The binder covered a patch of ferredoxin made mostly of loops, with a little helix and strand, where alanine, proline, valine and leucine side chains lay among backbone groups and a few polar residues. It was an antibody Fv, and each round compared a variant with the running best, initially the starting design. Structures and outcomes alike were computed, so a prediction rather than an assay decided each verdict.

Target: MTTWRLAVDADTCIGSGMCAGIAPALFTLVDGVAAPVVTQVPPDDAAVDAAESCPVEAITIRDTADDHLVAPEL

Starting design: VH: EVQLVQSGAEVKKPGSSVKVSCKASGGSIYDLLASWVRQAPGQGLEWMGVIDVGIGITNYAQKFQGRVTITADESTSTAYMELSSLRSEDTAVYYCARDFLDSDGDVRYYWGQGTLVTVSS VL: NFMLTQPHSVSESPGKTVTISCTRSSGDIGKYYYQWYQQRPGSAPTTVIYEYNKRPSGVPDRFSGSIDSSSNSASLTISGLKTEDEADYYCQSTDLSAFSYVFGGGTKLTVL

Structure prediction before any mutation:
């Protein structure tokens, strides 16, 4: 089964609600910083949208099998 | 230790509303999701809706759309579910099921003890 | 627009292994997450499996979860069955994109 790992770089996050609002099953805000609700998921379009919508690219998604970056794309 | 304590049992008339609370106490925790699930007598579990507490976004099962409102108050760590236009088939035990981020950064999952709501004339 | 079908009841002897199925009527089993809940009579449910195969702290490792693409199902497996495992078990699917949840009908486990 393919799973993706979600990560948030708290040091670069600026409290944007946009990424959490796109994927409310995956992210919330904790003290103004995006935090994952879950750390591993099946492939999910909302997770990609959240990572691509983060203005400082604080959210990354990697495939758990080979660690390649799924999102955001450069 | 975190505990979820729900408000007490209620007896309601058809056409009225009920609001059930679910308060978390104990430990240093941050709210993530809060879901409400009900169980009619002798029946299975039925999802009603969820709130992403930190951003205030909700989603409700289609069956309850227009009758249910889920809210949360982060300052008191309390989630609420209000169900309006009650009818006899709404008699059930109502559970909160909540996710928290603990002080170690781990996600924890808790269920409240349940709240019996009886709808009768 | 889909259903999760569980067997109504299953039974097995203490010390043996039981598997409870949760079959998805549409959509690929591998595109969603699955939780399993245990409910003893008169009690609130407790979570025994989350993220299809993970156990919360305090849940014994004899509880395990899996998915199978060929049958389009998730499964809860309980090995070394104990009498205290006698309970109702519910699977639940999470649709992350839709922010929505569906429960299976539940399975009564009897430990003979």
């Amino acid at each position: 089964m393919t799973t993706w790992r979600l990560a948030v770089d708290a040091d670069t996050c600026i409290g944007s609600g946009m990424c959490a609002g796109i994927a409310p099953a995956l992210f919330t805000l904790v003290d103004g910083v995006a935090a994952p609700v879950v750390t591993q998921v099946p492939p999910d379009d909302a997770a990609v949208d959240a990572a691509e919508s983060c203005p400082v690219e604080a959210i990354t998604i990697r495939d758990t099998a080979d660690d390649h970056l799924v999102a955001p794309e450069l | 230790e975190v505990q979820l304590v729900q408000s007490g049992a209620e007896v309601k008339k058809p056409g009225s509303s009920v609001k059930v609370s679910c308060k978390a106490s104990g430990g240093s925790i941050y709210d993530l999701l809060a879901s409400w699930v009900r169980q009619a007598p002798g029946q299975g579990l039925e999802w009603m809706g969820v709130i992403d507490v930190g951003i205030g976004i909700t989603n409700y099962a289609q069956k309850f759309q227009g009758r249910v409102t889920i809210t949360a108050d982060e300052s008191t760590s309390t989630a609420y579910m209000e169900l309006s236009s009650l009818r006899s088939e709404d008699t059930a035990v109502y559970y909160c099921a909540r996710d928290f981020l603990d002080s170690d950064g781990d996600v924890r999952y808790y269920w409240g003890q349940g709240t019996l709501v009886t709808v009768s004339s | 627009n889909f259903m999760l079908t569980q067997p109504h009841s299953v039974s097995e002897s203490p010390g043996k292994t039981v598997t409870i199925s949760c079959t998805r009527s549409s959509g690929d089993i591998g595109k969603y997450y699955y939780q399993w809940y245990q409910q003893r009579p008169g009690s609130a449910p407790t979570t025994v499996i989350y993220e299809y195969n993970k156990r919360p702290s305090g849940v014994p490792d004899r509880f395990s979860g899996s998915i199978d693409s060929s049958s389009n199902s998730a499964s809860l497996t309980i090995s070394g069955l104990k009498t205290e495992d006698e309970a109702d078990y519910y699977c639940q699917s999470t649709d992350l994109s839709a922010f929505s949840y569906v429960f299976g009908g539940g399975t009564k486990l009897t430990v003979l």

H: and L: mark the binder's heavy and light chains, numbered sequentially rather than by an antibody scheme. Unprefixed residues belong to ferredoxin.

In round 1, after H:p.Leu33Phe + H:p.Ile55Val, the binder showed a large loss in predicted affinity. H:Leu33 had rested against Val37, and H:Ile55 against Ala20, Pro24 and Leu29. The variant could not be placed reliably, so its contacts were unknown. Phenylalanine may have crowded one spot, or valine underfilled the other.

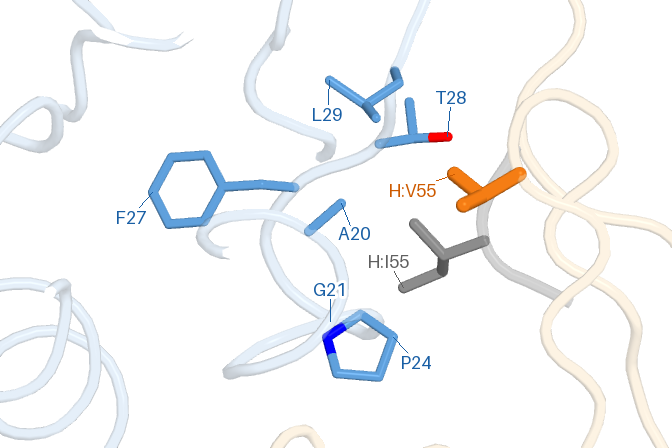
H:p.Ile55Val near Ala20, Pro24 and Leu29, with the old side chain gray, the new one orange and target residues blue. These views use one predicted model apiece and draw its polar contacts as dashes; a bond that most other predictions lack is treated as absent in the text.

Round 2 tried H:p.Tyr30Val + L:p.Lys31Arg; modelled affinity fell sharply. H:Tyr30 had touched Val30 and hydrogen-bonded to Asp31, while L:Lys31 only grazed Pro42. No dependable structure emerged, but valine lacks tyrosine's reach and hydroxyl, which may have mattered more than exchanging two positive residues.

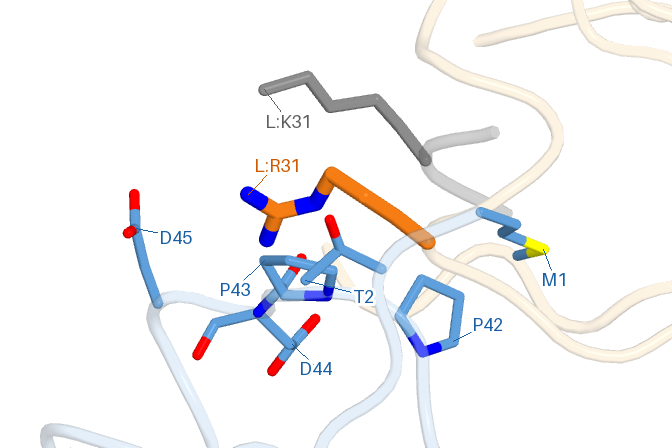
L:p.Lys31Arg laid onto the earlier pose, near Pro42, Asp44 and Asp45.

Round 3 compared H:p.Asp52Ile + H:p.Gly54Ala with the running best, and predicted binding was far worse. Both original residues had hydrogen-bonded to Thr28, the glycine through its backbone, and H:Asp52 also touched Pro24. The new arrangement was uncertain. Isoleucine offers no side-chain hydrogen bonds, and alanine may have strained a loop shape that suited glycine.

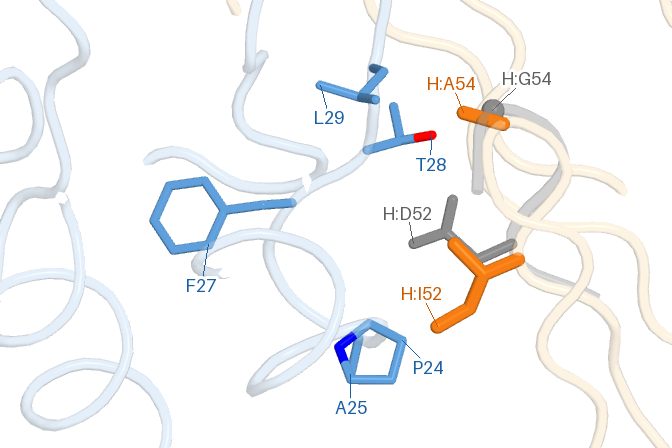
H:p.Asp52Ile + H:p.Gly54Ala overlaid on the earlier pose beside Pro24, Phe27 and Thr28.

For round 4, H:p.Tyr30Lys + L:p.Tyr33Phe, the computed effect on binding was about neutral. H:Lys30 kept the Val30 contact and formed a salt bridge with Asp31. L:Phe33 still lay against Gln40, Val41 and Pro42 and added Met1, but lost the hydrogen bonds to the Gln40 and Val41 backbone. Gains and losses may have cancelled, and neither mutation was kept.

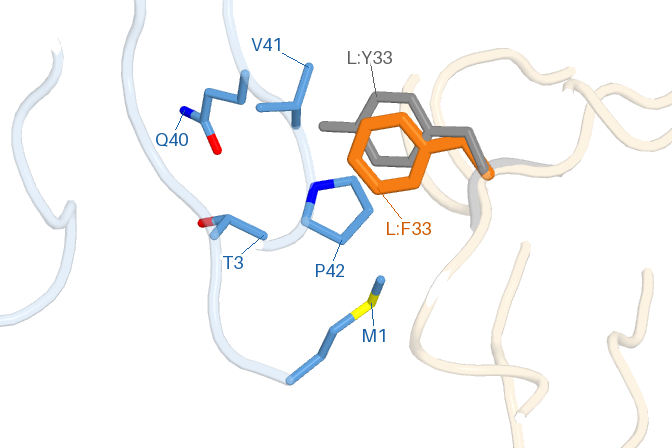
L:p.Tyr33Phe among Met1, Gln40, Val41 and Pro42.

The round 5 variant, L:p.Tyr32Phe + L:p.Phe99Arg, was expected to bind much less strongly. L:Tyr32 had only brushed Met1 and Pro42, whereas L:Phe99 covered Pro24 and Ala25. A charged arginine plausibly suited that nonpolar spot poorly, though there was no trustworthy pose to check.

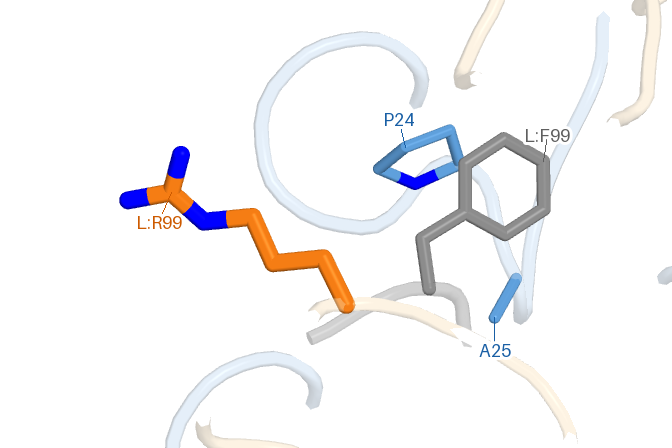
L:p.Phe99Arg superimposed on the earlier pose at Pro24 and Ala25.

After H:p.Asp52Leu + L:p.Leu96Val in round 6, predicted affinity dropped steeply, and the binder's placement became unclear. Again a nonpolar side chain replaced a hydrogen-bonding partner of Thr28. L:Leu96 had nestled against Ala25, Leu26 and Val41, which the shorter valine might have struggled to span.

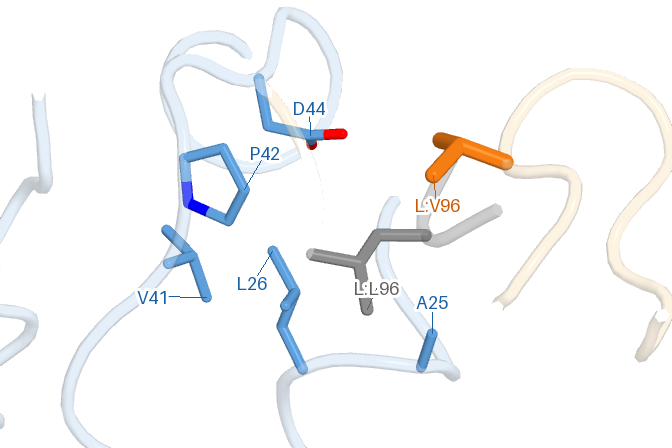
L:p.Leu96Val set onto the earlier pose near Ala25, Leu26 and Val41.

Round 7 tried H:p.Asp52Asn + L:p.Tyr33Trp; modelled affinity increased. H:Asn52 kept the Thr28 hydrogen bond and traded packing against Pro24 for hydrogen bonds to the Pro24 and Phe27 backbone. Unlike a charged aspartate, asparagine can donate to backbone carbonyls. L:Trp33 covered Gln40, Val41 and Pro42 and reached Met1, keeping the backbone bond to Gln40 but not to Val41. Either mutation could have driven the gain, and both entered the running best.

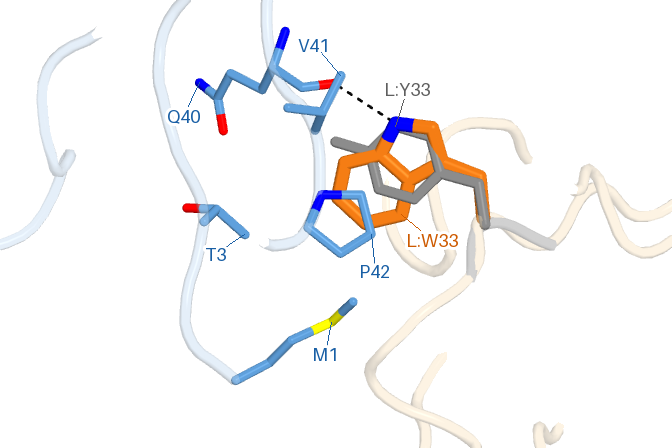
L:p.Tyr33Trp beside Met1, Thr3, Gln40, Val41 and Pro42.

In round 8, H:p.Tyr30Trp + H:p.Leu33Gln was set against this new running best, and its computed binding was far worse. H:Tyr30 had by then touched only Val30, while H:Leu33 still met Val37. With no reliable complex to inspect, either tryptophan's bulk or a polar amide facing valine could have been responsible.

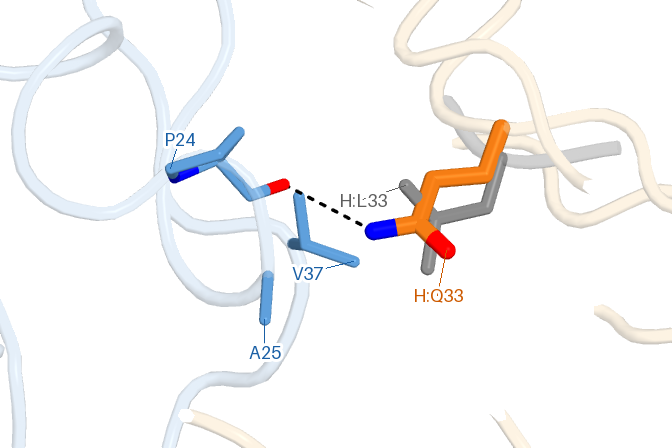
H:p.Leu33Gln near Pro24, Ala25 and Val37.

For round 9, H:p.Gly54Arg + L:p.Leu96Gly, the predicted effect was strongly unfavorable. A long, charged residue replaced the glycine whose backbone bonded to Thr28, and the side chain covering Ala25, Leu26 and Val41 disappeared. Either might explain why no convincing binding mode remained.

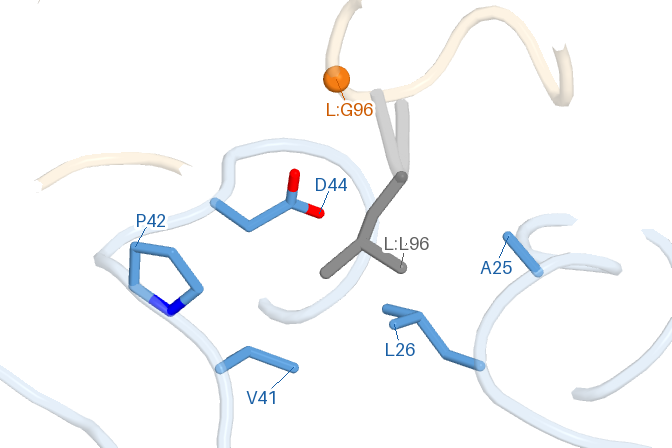
L:p.Leu96Gly mapped onto the earlier pose beside Ala25, Leu26 and Val41.

The round 10 variant, H:p.Leu32Ala + L:p.Gly30Glu, was predicted to bind far more weakly and could not be positioned with confidence. H:Leu32 had merely skimmed Thr28, Val30 and Val37, as L:Gly30 had Met1 and Pro42. Such faint contacts did not explain the loss; altered loop shapes were one possibility.

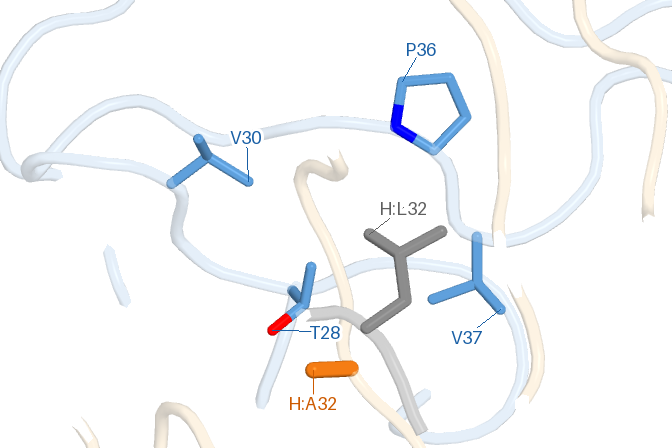
H:p.Leu32Ala overlaid on the earlier pose near Thr28, Val30 and Val37.

After H:p.Tyr30Lys + H:p.Gly54Ala in round 11, the binder lost much of its computed affinity, and its contacts were unresolved. The original residues had met Val30 and Thr28, respectively. Because the lysine had been tolerated in round 4, suspicion fell on replacing H:Gly54, although that change was never tested alone.

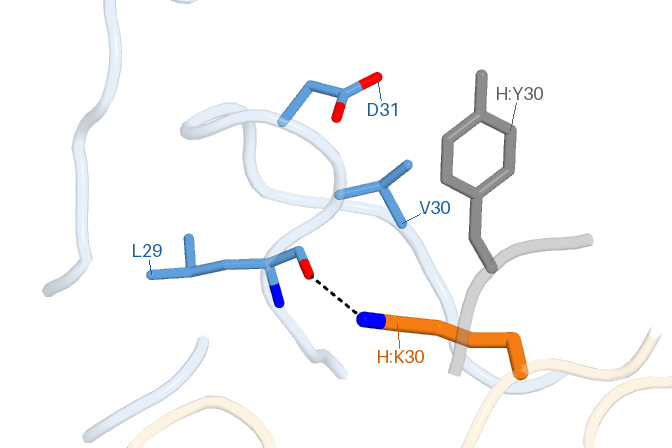
H:p.Tyr30Lys beside the target's Leu29, Val30 and Asp31.

Round 12 tried H:p.Asp31Thr + L:p.Trp33Tyr; predicted affinity decreased greatly, leaving no credible pose. H:Asp31 had scarcely reached Val30, while L:Trp33 had spanned Met1 and Gln40 through Pro42. A smaller ring may have cost packing, but tyrosine had been accommodated in the starting design, so the contacts did not fully explain the drop.

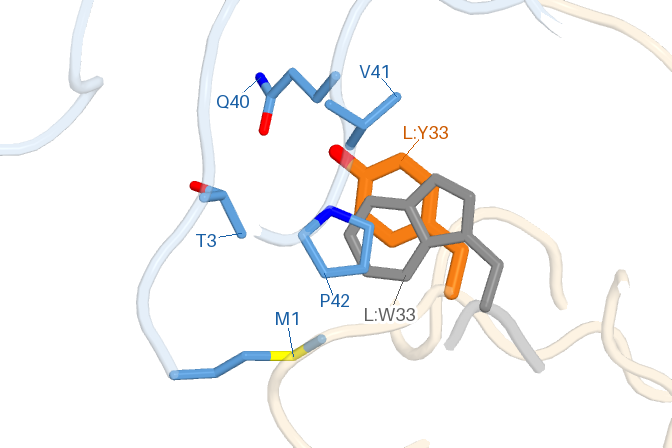
L:p.Trp33Tyr laid onto the earlier pose among Met1, Gln40, Val41 and Pro42.

Round 13 compared H:p.Tyr30Arg + L:p.Leu96His with the running best, and modelled binding was better. Both positions kept their partners: Val30 for H:Arg30, and Ala25, Leu26 and Val41 for L:His96. Elsewhere, H:Leu101 gained packing against Val30 and L:Glu51 against Gln40, while H:Ile55 lost Pro24. The benefit may therefore have come from a small resettling of the interface, and no salt bridge to Asp31 appeared. Both mutations were carried forward.

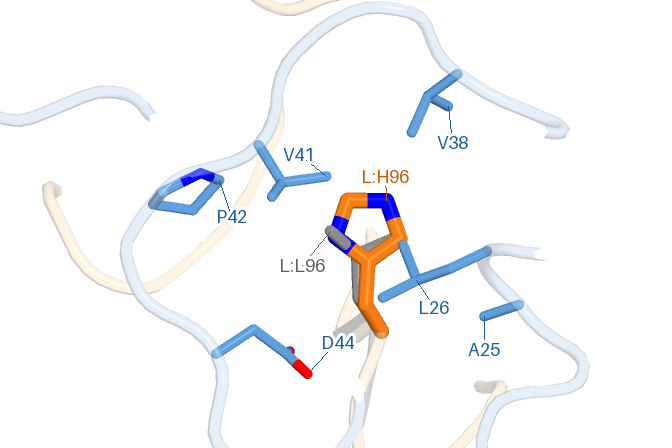
L:p.Leu96His near Ala25, Leu26, Val41 and Asp44.

For round 14, H:p.Ile57Arg + L:p.Trp33Phe, the computed effect was heavily unfavorable, and the complex was too uncertain to read. H:Ile57 had leaned on Pro24, probably a poor partner for a charge. Phenylalanine could not supply tryptophan's hydrogen bond to the Gln40 backbone, and offered less surface to a patch that now included Thr3.

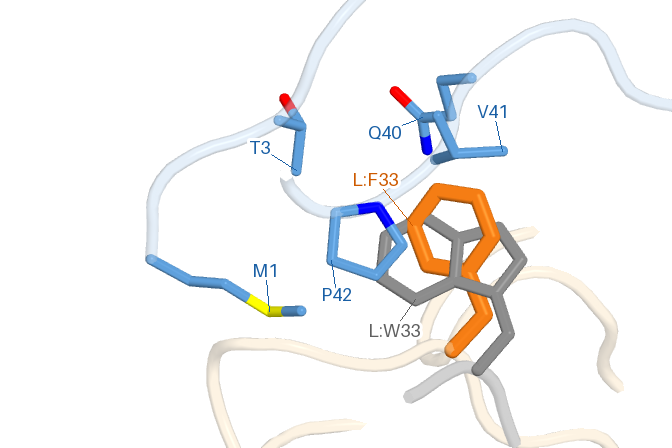
L:p.Trp33Phe superimposed on the earlier pose near Met1, Thr3, Gln40 and Pro42.

The round 15 variant, H:p.Leu101Tyr + L:p.His96Tyr, was expected to bind much less strongly. Both tyrosines kept their predecessors' contacts, with H:Tyr101 adding a hydrogen bond to the Pro36 backbone and L:Tyr96 reaching Asp44. H:Ile55 also regained Pro24. However, L:Glu51 lost its packing and hydrogen bonds with Thr39, suggesting that the larger rings shifted the binder at the expense of a polar anchor.

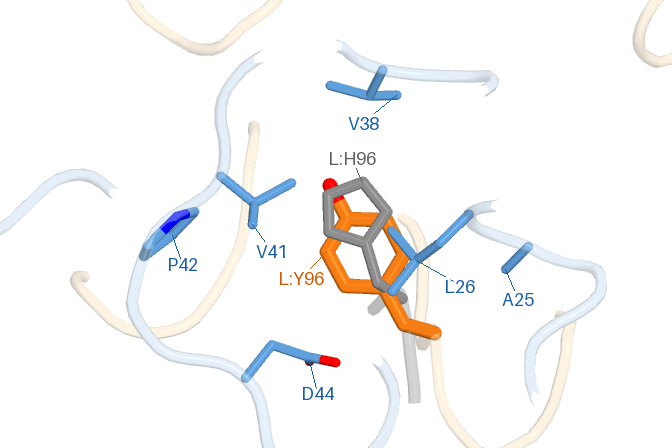
L:p.His96Tyr beside Ala25, Leu26, Val41 and Asp44.

The overall best was the round 13 design, carrying H:p.Tyr30Arg + H:p.Asp52Asn + L:p.Tyr33Trp + L:p.Leu96His. Its predicted binding was far better than the start's, with moderate confidence in the interface.

Final design: VH: EVQLVQSGAEVKKPGSSVKVSCKASGGSIRDLLASWVRQAPGQGLEWMGVINVGIGITNYAQKFQGRVTITADESTSTAYMELSSLRSEDTAVYYCARDFLDSDGDVRYYWGQGTLVTVSS VL: NFMLTQPHSVSESPGKTVTISCTRSSGDIGKYWYQWYQQRPGSAPTTVIYEYNKRPSGVPDRFSGSIDSSSNSASLTISGLKTEDEADYYCQSTDHSAFSYVFGGGTKLTVL

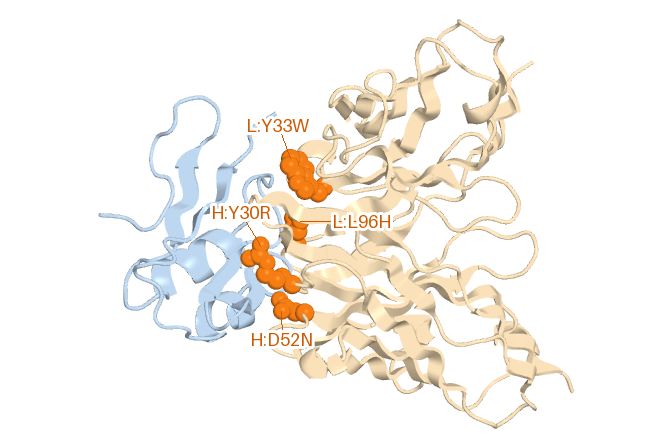
The final complex, with ferredoxin pale blue, the binder pale orange and side chains that differ from the start as orange spheres.

Against this target, the predictions favored hydrogen bonds to exposed backbone and threonines, surrounded by close packing. In the heavy chain, that meant an amide at H:52 and glycine at H:54 beside Thr28, a long side chain at H:30 against Val30, and aliphatic residues at H:33, H:55, H:57 and H:101. In the light chain, it meant tryptophan at L:33 across Met1 and Gln40 through Pro42, a medium-sized residue such as histidine at L:96, a nonpolar ring at L:99, and preserved bonds between L:Glu51 and Thr39.

Since mutations always came in pairs, these preferences remained inferences. The predictions disfavored variants that made H:52 nonpolar, replaced H:Gly54, put arginine against Pro24, or either shrank L:96 or enlarged it to tyrosine.